# A nanobody against an IclR-type helix-turn-helix protein

The target was an HTH iclR-type domain-containing protein from Bacillota.

Target sequence: MRMQTLSASSIRYLITMHSLSGERGMRCVDIARALHVTKPSVYRMMEALSDKALVQKEKYGMVFLTENGRELAVRYSAYYEIIFRFLCREFALPPEDAGNAVFALLAGISDERIGSMCEIMRDMS

Starting nanobody, numbered sequentially along its chain: QVQLQESGGGLEQAGDSLRLSCAASGLTDSILNMGWFRQAPGKEREFVAYINLMLGITYYTNSVKGRFTISRDNAKNTVYLQMNSLKPEDTAVYYCARGRGLSGVIREENYEYWGQGTQVTVSS

Predicted complex (target, then binder):
Amino acid sequence: MRMQTLSASSIRYLITMHSLSGERGMRCVDIARALHVTKPSVYRMMEALSDKALVQKEKYGMVFLTENGRELAVRYSAYYEIIFRFLCREFALPPEDAGNAVFALLAGISDERIGSMCEIMRDMS
Amino acid sequence: QVQLQESGGGLEQAGDSLRLSCAASGLTDSILNMGWFRQAPGKEREFVAYINLMLGITYYTNSVKGRFTISRDNAKNTVYLQMNSLKPEDTAVYYCARGRGLSGVIREENYEYWGQGTQVTVSS
């Protein structure tokens, strides 16, 4: 059992923030718009991620990924791309189903094992 | 090899609508993370809109929010930009581009394949 895990929703937020951030952070309203969720939901997630030291909250609804948050987001983004493409190619999953499956895998399996799986998936292409 | 082809540009009046298309070939996942950029005369190319099917997100620069919509055709390898309530400041060459990955998608340096561009001109 993993000692420290992130929910699928948390991982989606981290990847999204990393994807859309420029050199400055993001406003919570922009995150809400991108993910099609409510601002209160974003505020609650930012608080949860801040408690894990993965984001830093600032004035006027601005949030930033911390160094640790960015590192995780970069790593999960790379894994996400590999697994997503594999599922779509090899199993002909619709993108929506493949995306949901990838988040479940990232949330349910340790980083080390995900890395090993990605190596195998890359070799099977 | 990946090729992107924009179409649908033209001359419009302020307030009109126009739909741009970006057809991709050569890579089955080429529309998974796509962006639209534009370059007005004498200006740097700027981000307009982004769609990512892997993450289920869309994102827009502030000046086009509520007026432009990025979308795709499930059966085709094609991405669209629906431009409503056009303004003279929307005049530009519009480019579609395919992102290298999931990082920094509002910055053009993170896009690996680009179309040739299509001219949109909006007169007052």

All structures and effects on binding were predictions, drawn from computer models of the interface and not from measurement.

## CDR3 and the target's Ser19

The first mutant, Leu102Ala + Ile106Met, left predicted binding essentially unchanged and was not kept. Alanine preserved backbone hydrogen bonding to the target's Ser19 but lost leucine's contacts with Ser77 and Glu81. Met106 packed against the target's Leu20, which isoleucine had only grazed, so loss and gain may have cancelled.

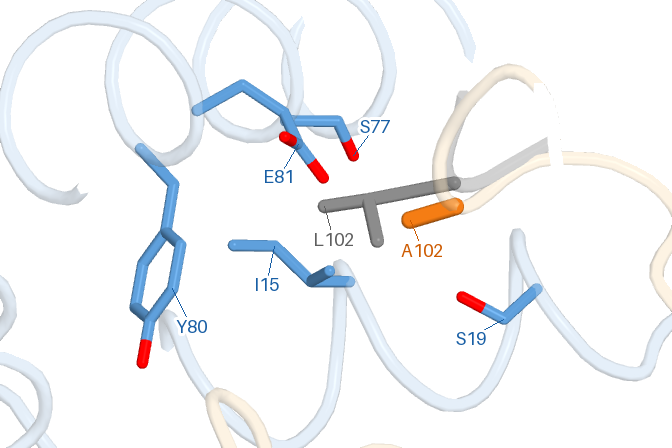
Leu102Ala near the target's Ser19, Ser77 and Glu81, with the old side chain gray, the new one orange and target residues blue. Each close-up shows one of several predicted models, with close polar atoms joined by dashes; some don't hold up in repeat predictions, and the text doesn't count them.

With Leu102Met + Ile106Leu, computed binding went up, and this mutant became the current lead. Met102 gave up the target's Glu81 but held Ser19 and Ser77 and reached Tyr80, while Leu106 packed on the target's Leu20. A long, flexible side chain at 102 plausibly let both positions bury surface at once.

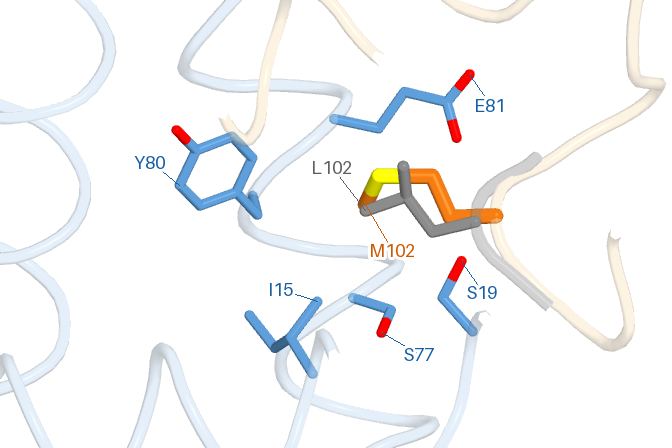
Leu102Met with the target's Ile15, Ser19, Ser77, Tyr80 and Glu81.

## The surfaces around the target's Leu20 and Phe84

Leu32Asp + Gly56Gln + Leu106Tyr scored far below the current lead. In CDR1, aspartate lost leucine's packing on the target's Phe84 and Arg85. Gln56 gained a hydrogen bond to the target's Asn100, and Tyr106 stayed on Leu20. However, the binder's Ile57 left Leu20, and its framework Lys65 lost a salt bridge to the target's Asp30. One new hydrogen bond apparently could not repay these losses.

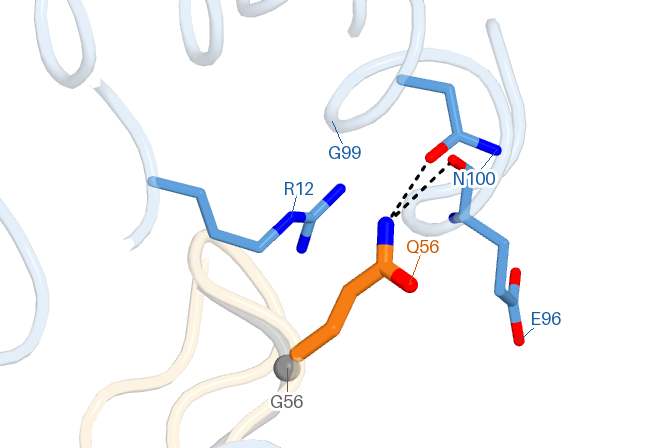
Gly56Gln with the target's Arg12, Glu96, Gly99 and Asn100.

Predicted binding was also much weaker for Ile57Thr + Thr58Ile + Val105Leu. Ile57 in CDR2 had lain against the target's Thr16, Leu20, Ala34 and Leu35, whereas the smaller, more polar threonine kept only Ala34. Ile58 hardly reached the target, and Leu105 retained valine's backbone bond to the target's Ser19, leaving position 57 the likeliest cause.

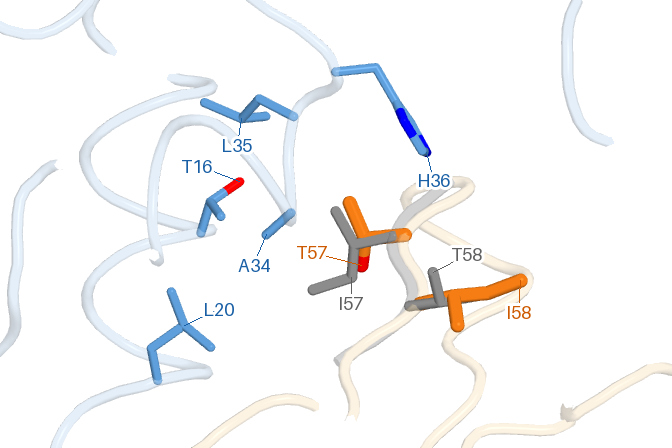
Ile57Thr and Thr58Ile with the target's Thr16, Leu20, Ala34, Leu35 and His36.

Tyr59Asn + Arg98Gln + Gly104His ranked about level with the current lead and was set aside. Asn59 still touched the target's Leu20, and Gln98 removed a positive charge near its Arg85. His104 packed on the target's His18 and moved its backbone bond there from Ser19. Any benefit may have been offset elsewhere, as the binder's Ile57 lost the target's Thr16 and Ala34, and its Leu53 lost Pro95.

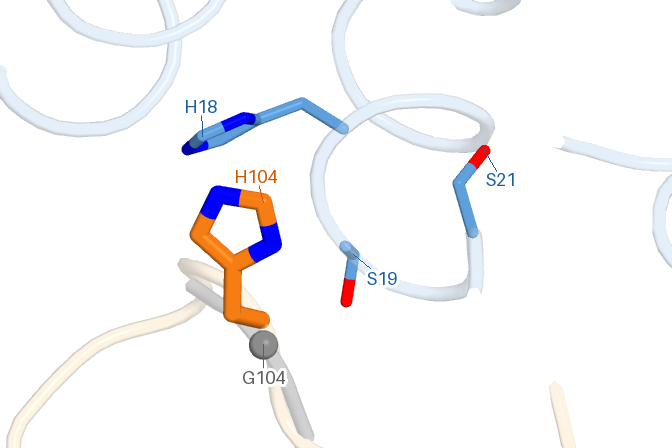
Gly104His with the target's His18, Ser19 and Ser21.

Met54Tyr + Gly101Ser + Gly104Leu improved predicted binding and became the current lead. Tyr54 kept methionine's contacts with the target's Tyr80 and Phe84, adding packing on Glu81 and a hydrogen bond to Arg85, as suits a ring with a polar tip. Leu104 packed on the target's His18 and made backbone bonds to both His18 and Ser19, while Ser101 remained peripheral. The binder's Leu55 exchanged the target's Arg12 and Ile15 for Phe103, and its Asp29 lost a salt bridge to Arg85. Positions 54 and 104 probably supplied the gain, though neither was tested alone.

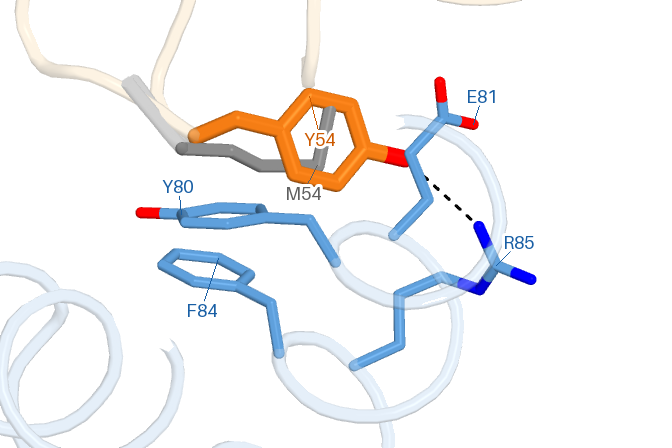
Met54Tyr with the target's Tyr80, Glu81, Phe84 and Arg85.

Computed binding went down with Ile57Gly + Tyr59Glu + Val105Ser, and the nanobody shifted on the target. Glu59 formed a salt bridge with the target's Arg33, but positions 57 and 59 both let go of Leu20. Ser105 lacked valine's backbone bond to the target's Ser19. The new charge pair seemed a poor exchange for those contacts.

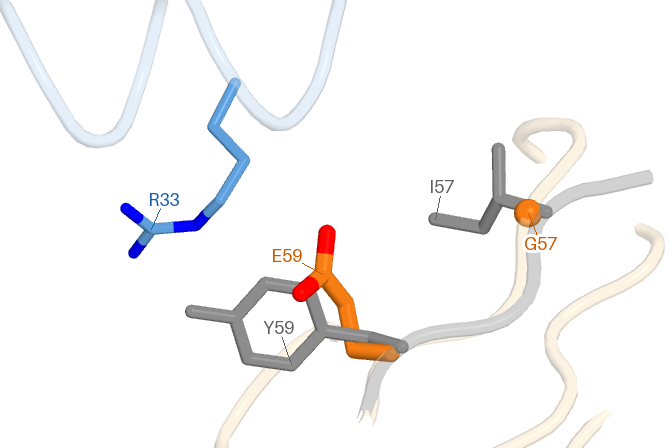
Tyr59Glu and Ile57Gly near the target's Arg33, with the old binder laid onto the new pose.

## The target's His18 and Tyr80

Leu53Tyr + Ser103Thr ranked lower than the current lead. Tyr53 lost leucine's packing on the target's Pro95, and the neighboring Tyr54 lost its hold on the target's Tyr80. Thr103 rested against the target's His18 without serine's hydrogen bond. Either change could have been responsible.

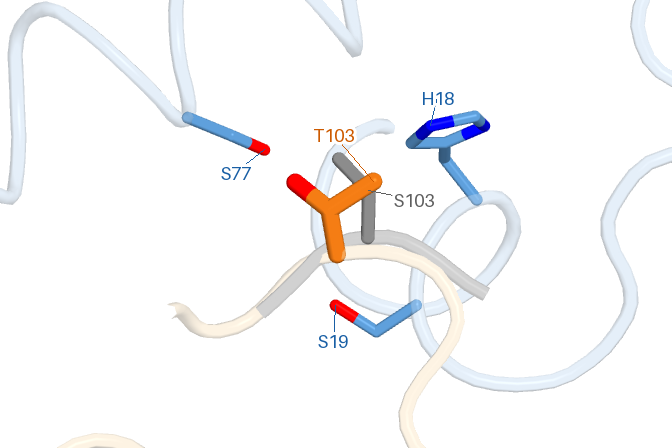
Ser103Thr with the target's His18, Ser19 and Ser77.

For Leu55Pro + Tyr59Val + Ser101Ile, predicted binding was greatly reduced. No reliable binding geometry emerged, so contacts could not explain the result. Leu55 had packed on the target's Tyr80 and Phe103, and proline, which constrains the backbone, may have distorted CDR2.

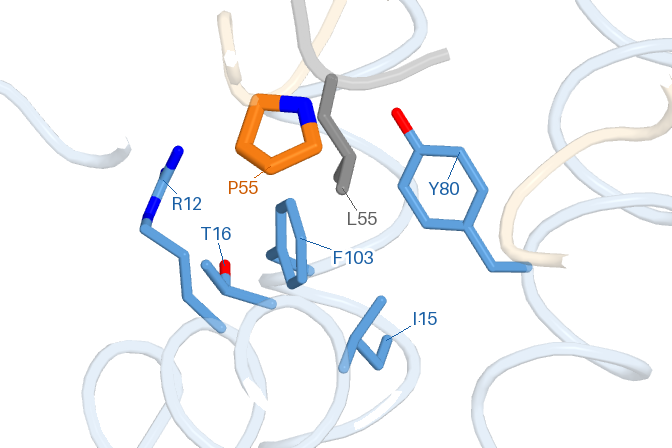
Leu55Pro with the target's Arg12, Ile15, Thr16, Tyr80 and Phe103.

Ser103Thr + Leu106Met scored far below the current lead. Met106 packed on the target's Leu20 as leucine had, while Thr103 again failed to hydrogen-bond to the target's His18. Threonine's extra methyl group may have misplaced its hydroxyl, although that one bond hardly explained so large a drop.

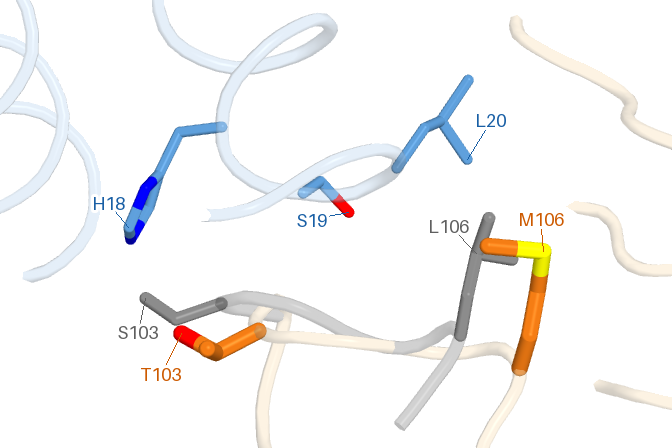
Ser103Thr and Leu106Met with the target's His18, Ser19 and Leu20.

Leu55Ile + Ile57Val + Leu104Pro made predicted binding much weaker and moved the nanobody. Ile55 traded the target's Tyr80 and Phe103 for Ile15, and Val57 fell short of Leu20. Pro104, which has no backbone NH to donate, lost leucine's bonds to the target's His18 and Ser19. The binder's Met102 also lost its bond to Ser19, suggesting that CDR3 had loosened.

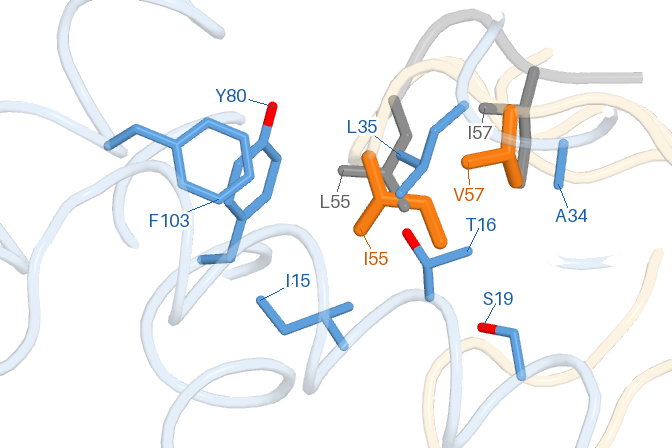
Leu55Ile and Ile57Val with target residues including Ile15, Tyr80 and Phe103.

Computed binding fell steeply with Tyr54Met + Leu55Phe + Met102Phe. Restoring Met54 gave up contacts with the target's Glu81 and Arg85. Phe102 lost the target's Ile15 and a backbone bond to Glu81, whereas Phe55 added Ile15 to leucine's contacts. Two new rings beside the target's Tyr80 may have crowded the site, but the contacts left the size of the fall unexplained.

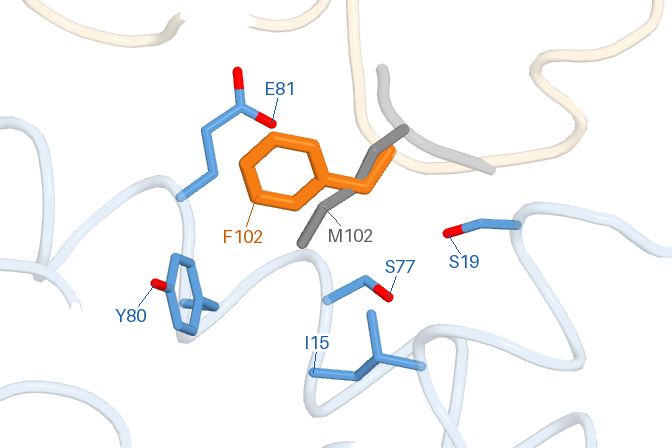
Met102Phe with the target's Ile15, Ser19, Ser77, Tyr80 and Glu81.

## The target's Arg85 and Asp30

Asp29Glu + Tyr59Phe + Arg100Lys ranked higher and became the current lead. Glu29, one carbon longer than aspartate, restored the salt bridge to the target's Arg85. Phe59 kept the target's Leu20 and added packing on Asp30. Position 100 made no lasting contact before or after, so the other two changes were the more probable contributors.

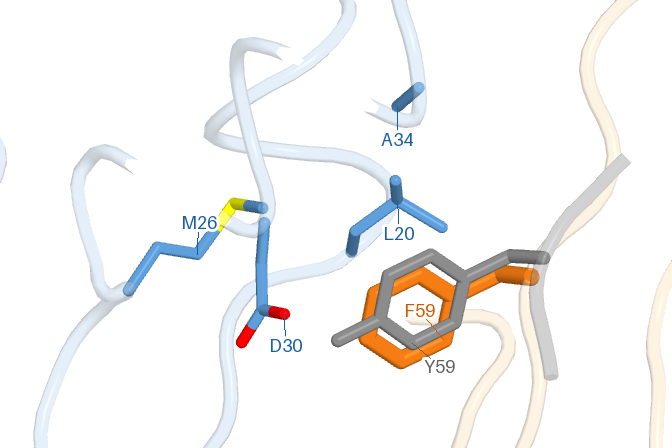
Tyr59Phe with the target's Leu20, Met26, Asp30 and Ala34.

Predicted binding dropped sharply for Leu32Glu + Ser101Met + Ser103Asp. Glu32 lost leucine's packing on the target's Arg85 and, like aspartate earlier, formed no salt bridge in return. Met101 found no stable partner. Asp103 kept a hydrogen bond to the target's His18, but the binder's Leu104 no longer packed there. The cost may have come from placing charges where neutral side chains had fitted.

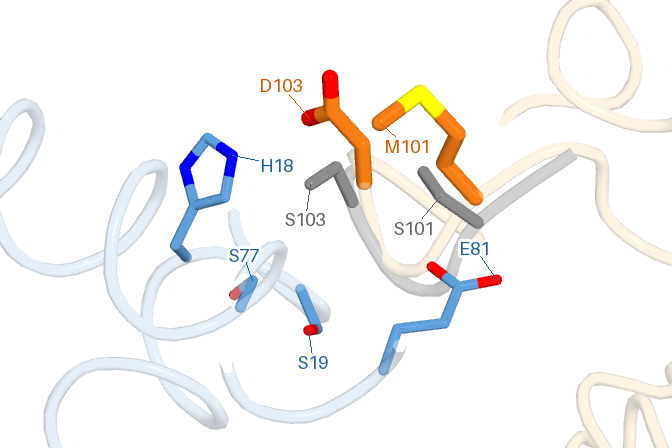
Ser103Asp and Ser101Met with the target's His18, Ser19, Ser77 and Glu81.

Tyr54Phe + Phe59Arg + Ser103Asp scored far below the current lead. The complex could not be modelled with confidence, leaving the cause uncertain. Phe54 lacked the hydroxyl of a well-packed tyrosine, while the other changes put charges at positions that had faced the target's Leu20 and His18.

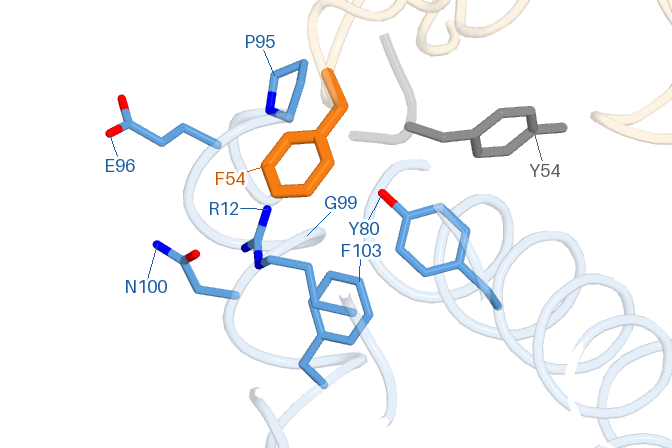
Tyr54Phe with target residues including Arg12, Tyr80, Pro95 and Phe103.

## The interface as a whole

The best design carried Asp29Glu + Met54Tyr + Tyr59Phe + Arg100Lys + Gly101Ser + Leu102Met + Gly104Leu + Ile106Leu. Its interface was modelled confidently, and its predicted binding was far stronger than that of the starting nanobody.

Final sequence: QVQLQESGGGLEQAGDSLRLSCAASGLTESILNMGWFRQAPGKEREFVAYINLYLGITFYTNSVKGRFTISRDNAKNTVYLQMNSLKPEDTAVYYCARGKSMSLVLREENYEYWGQGTQVTVSS

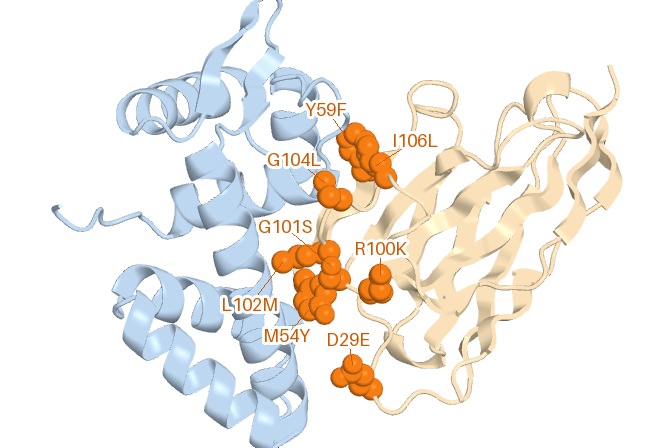
The final complex, with the target pale blue, the binder pale orange and side chains that differ from the start as orange spheres.

The predictions favored a binder that covered two patches with largely hydrophobic side chains. Around the target's Tyr80, these were tyrosine at 54, leucine at 55 and flexible methionine at 102. Around its Leu20, they were isoleucine at 57, phenylalanine at 59 and leucine at 106. CDR3 also held the target's His18 and Ser19 through a small hydroxyl side chain at 103, leucine at 104 and backbone hydrogen bonds. At the edges, the binder's Leu53 met the target's Pro95, Leu32 and Glu29 met Arg85, and Lys65 paired with Asp30.

The predictions disfavored mutants with acidic residues at 32, smaller side chains at 57, proline at 55 or 104, and threonine or aspartate at 103. Because every mutant combined changes, these preferences remained inferences, best supported where they recurred.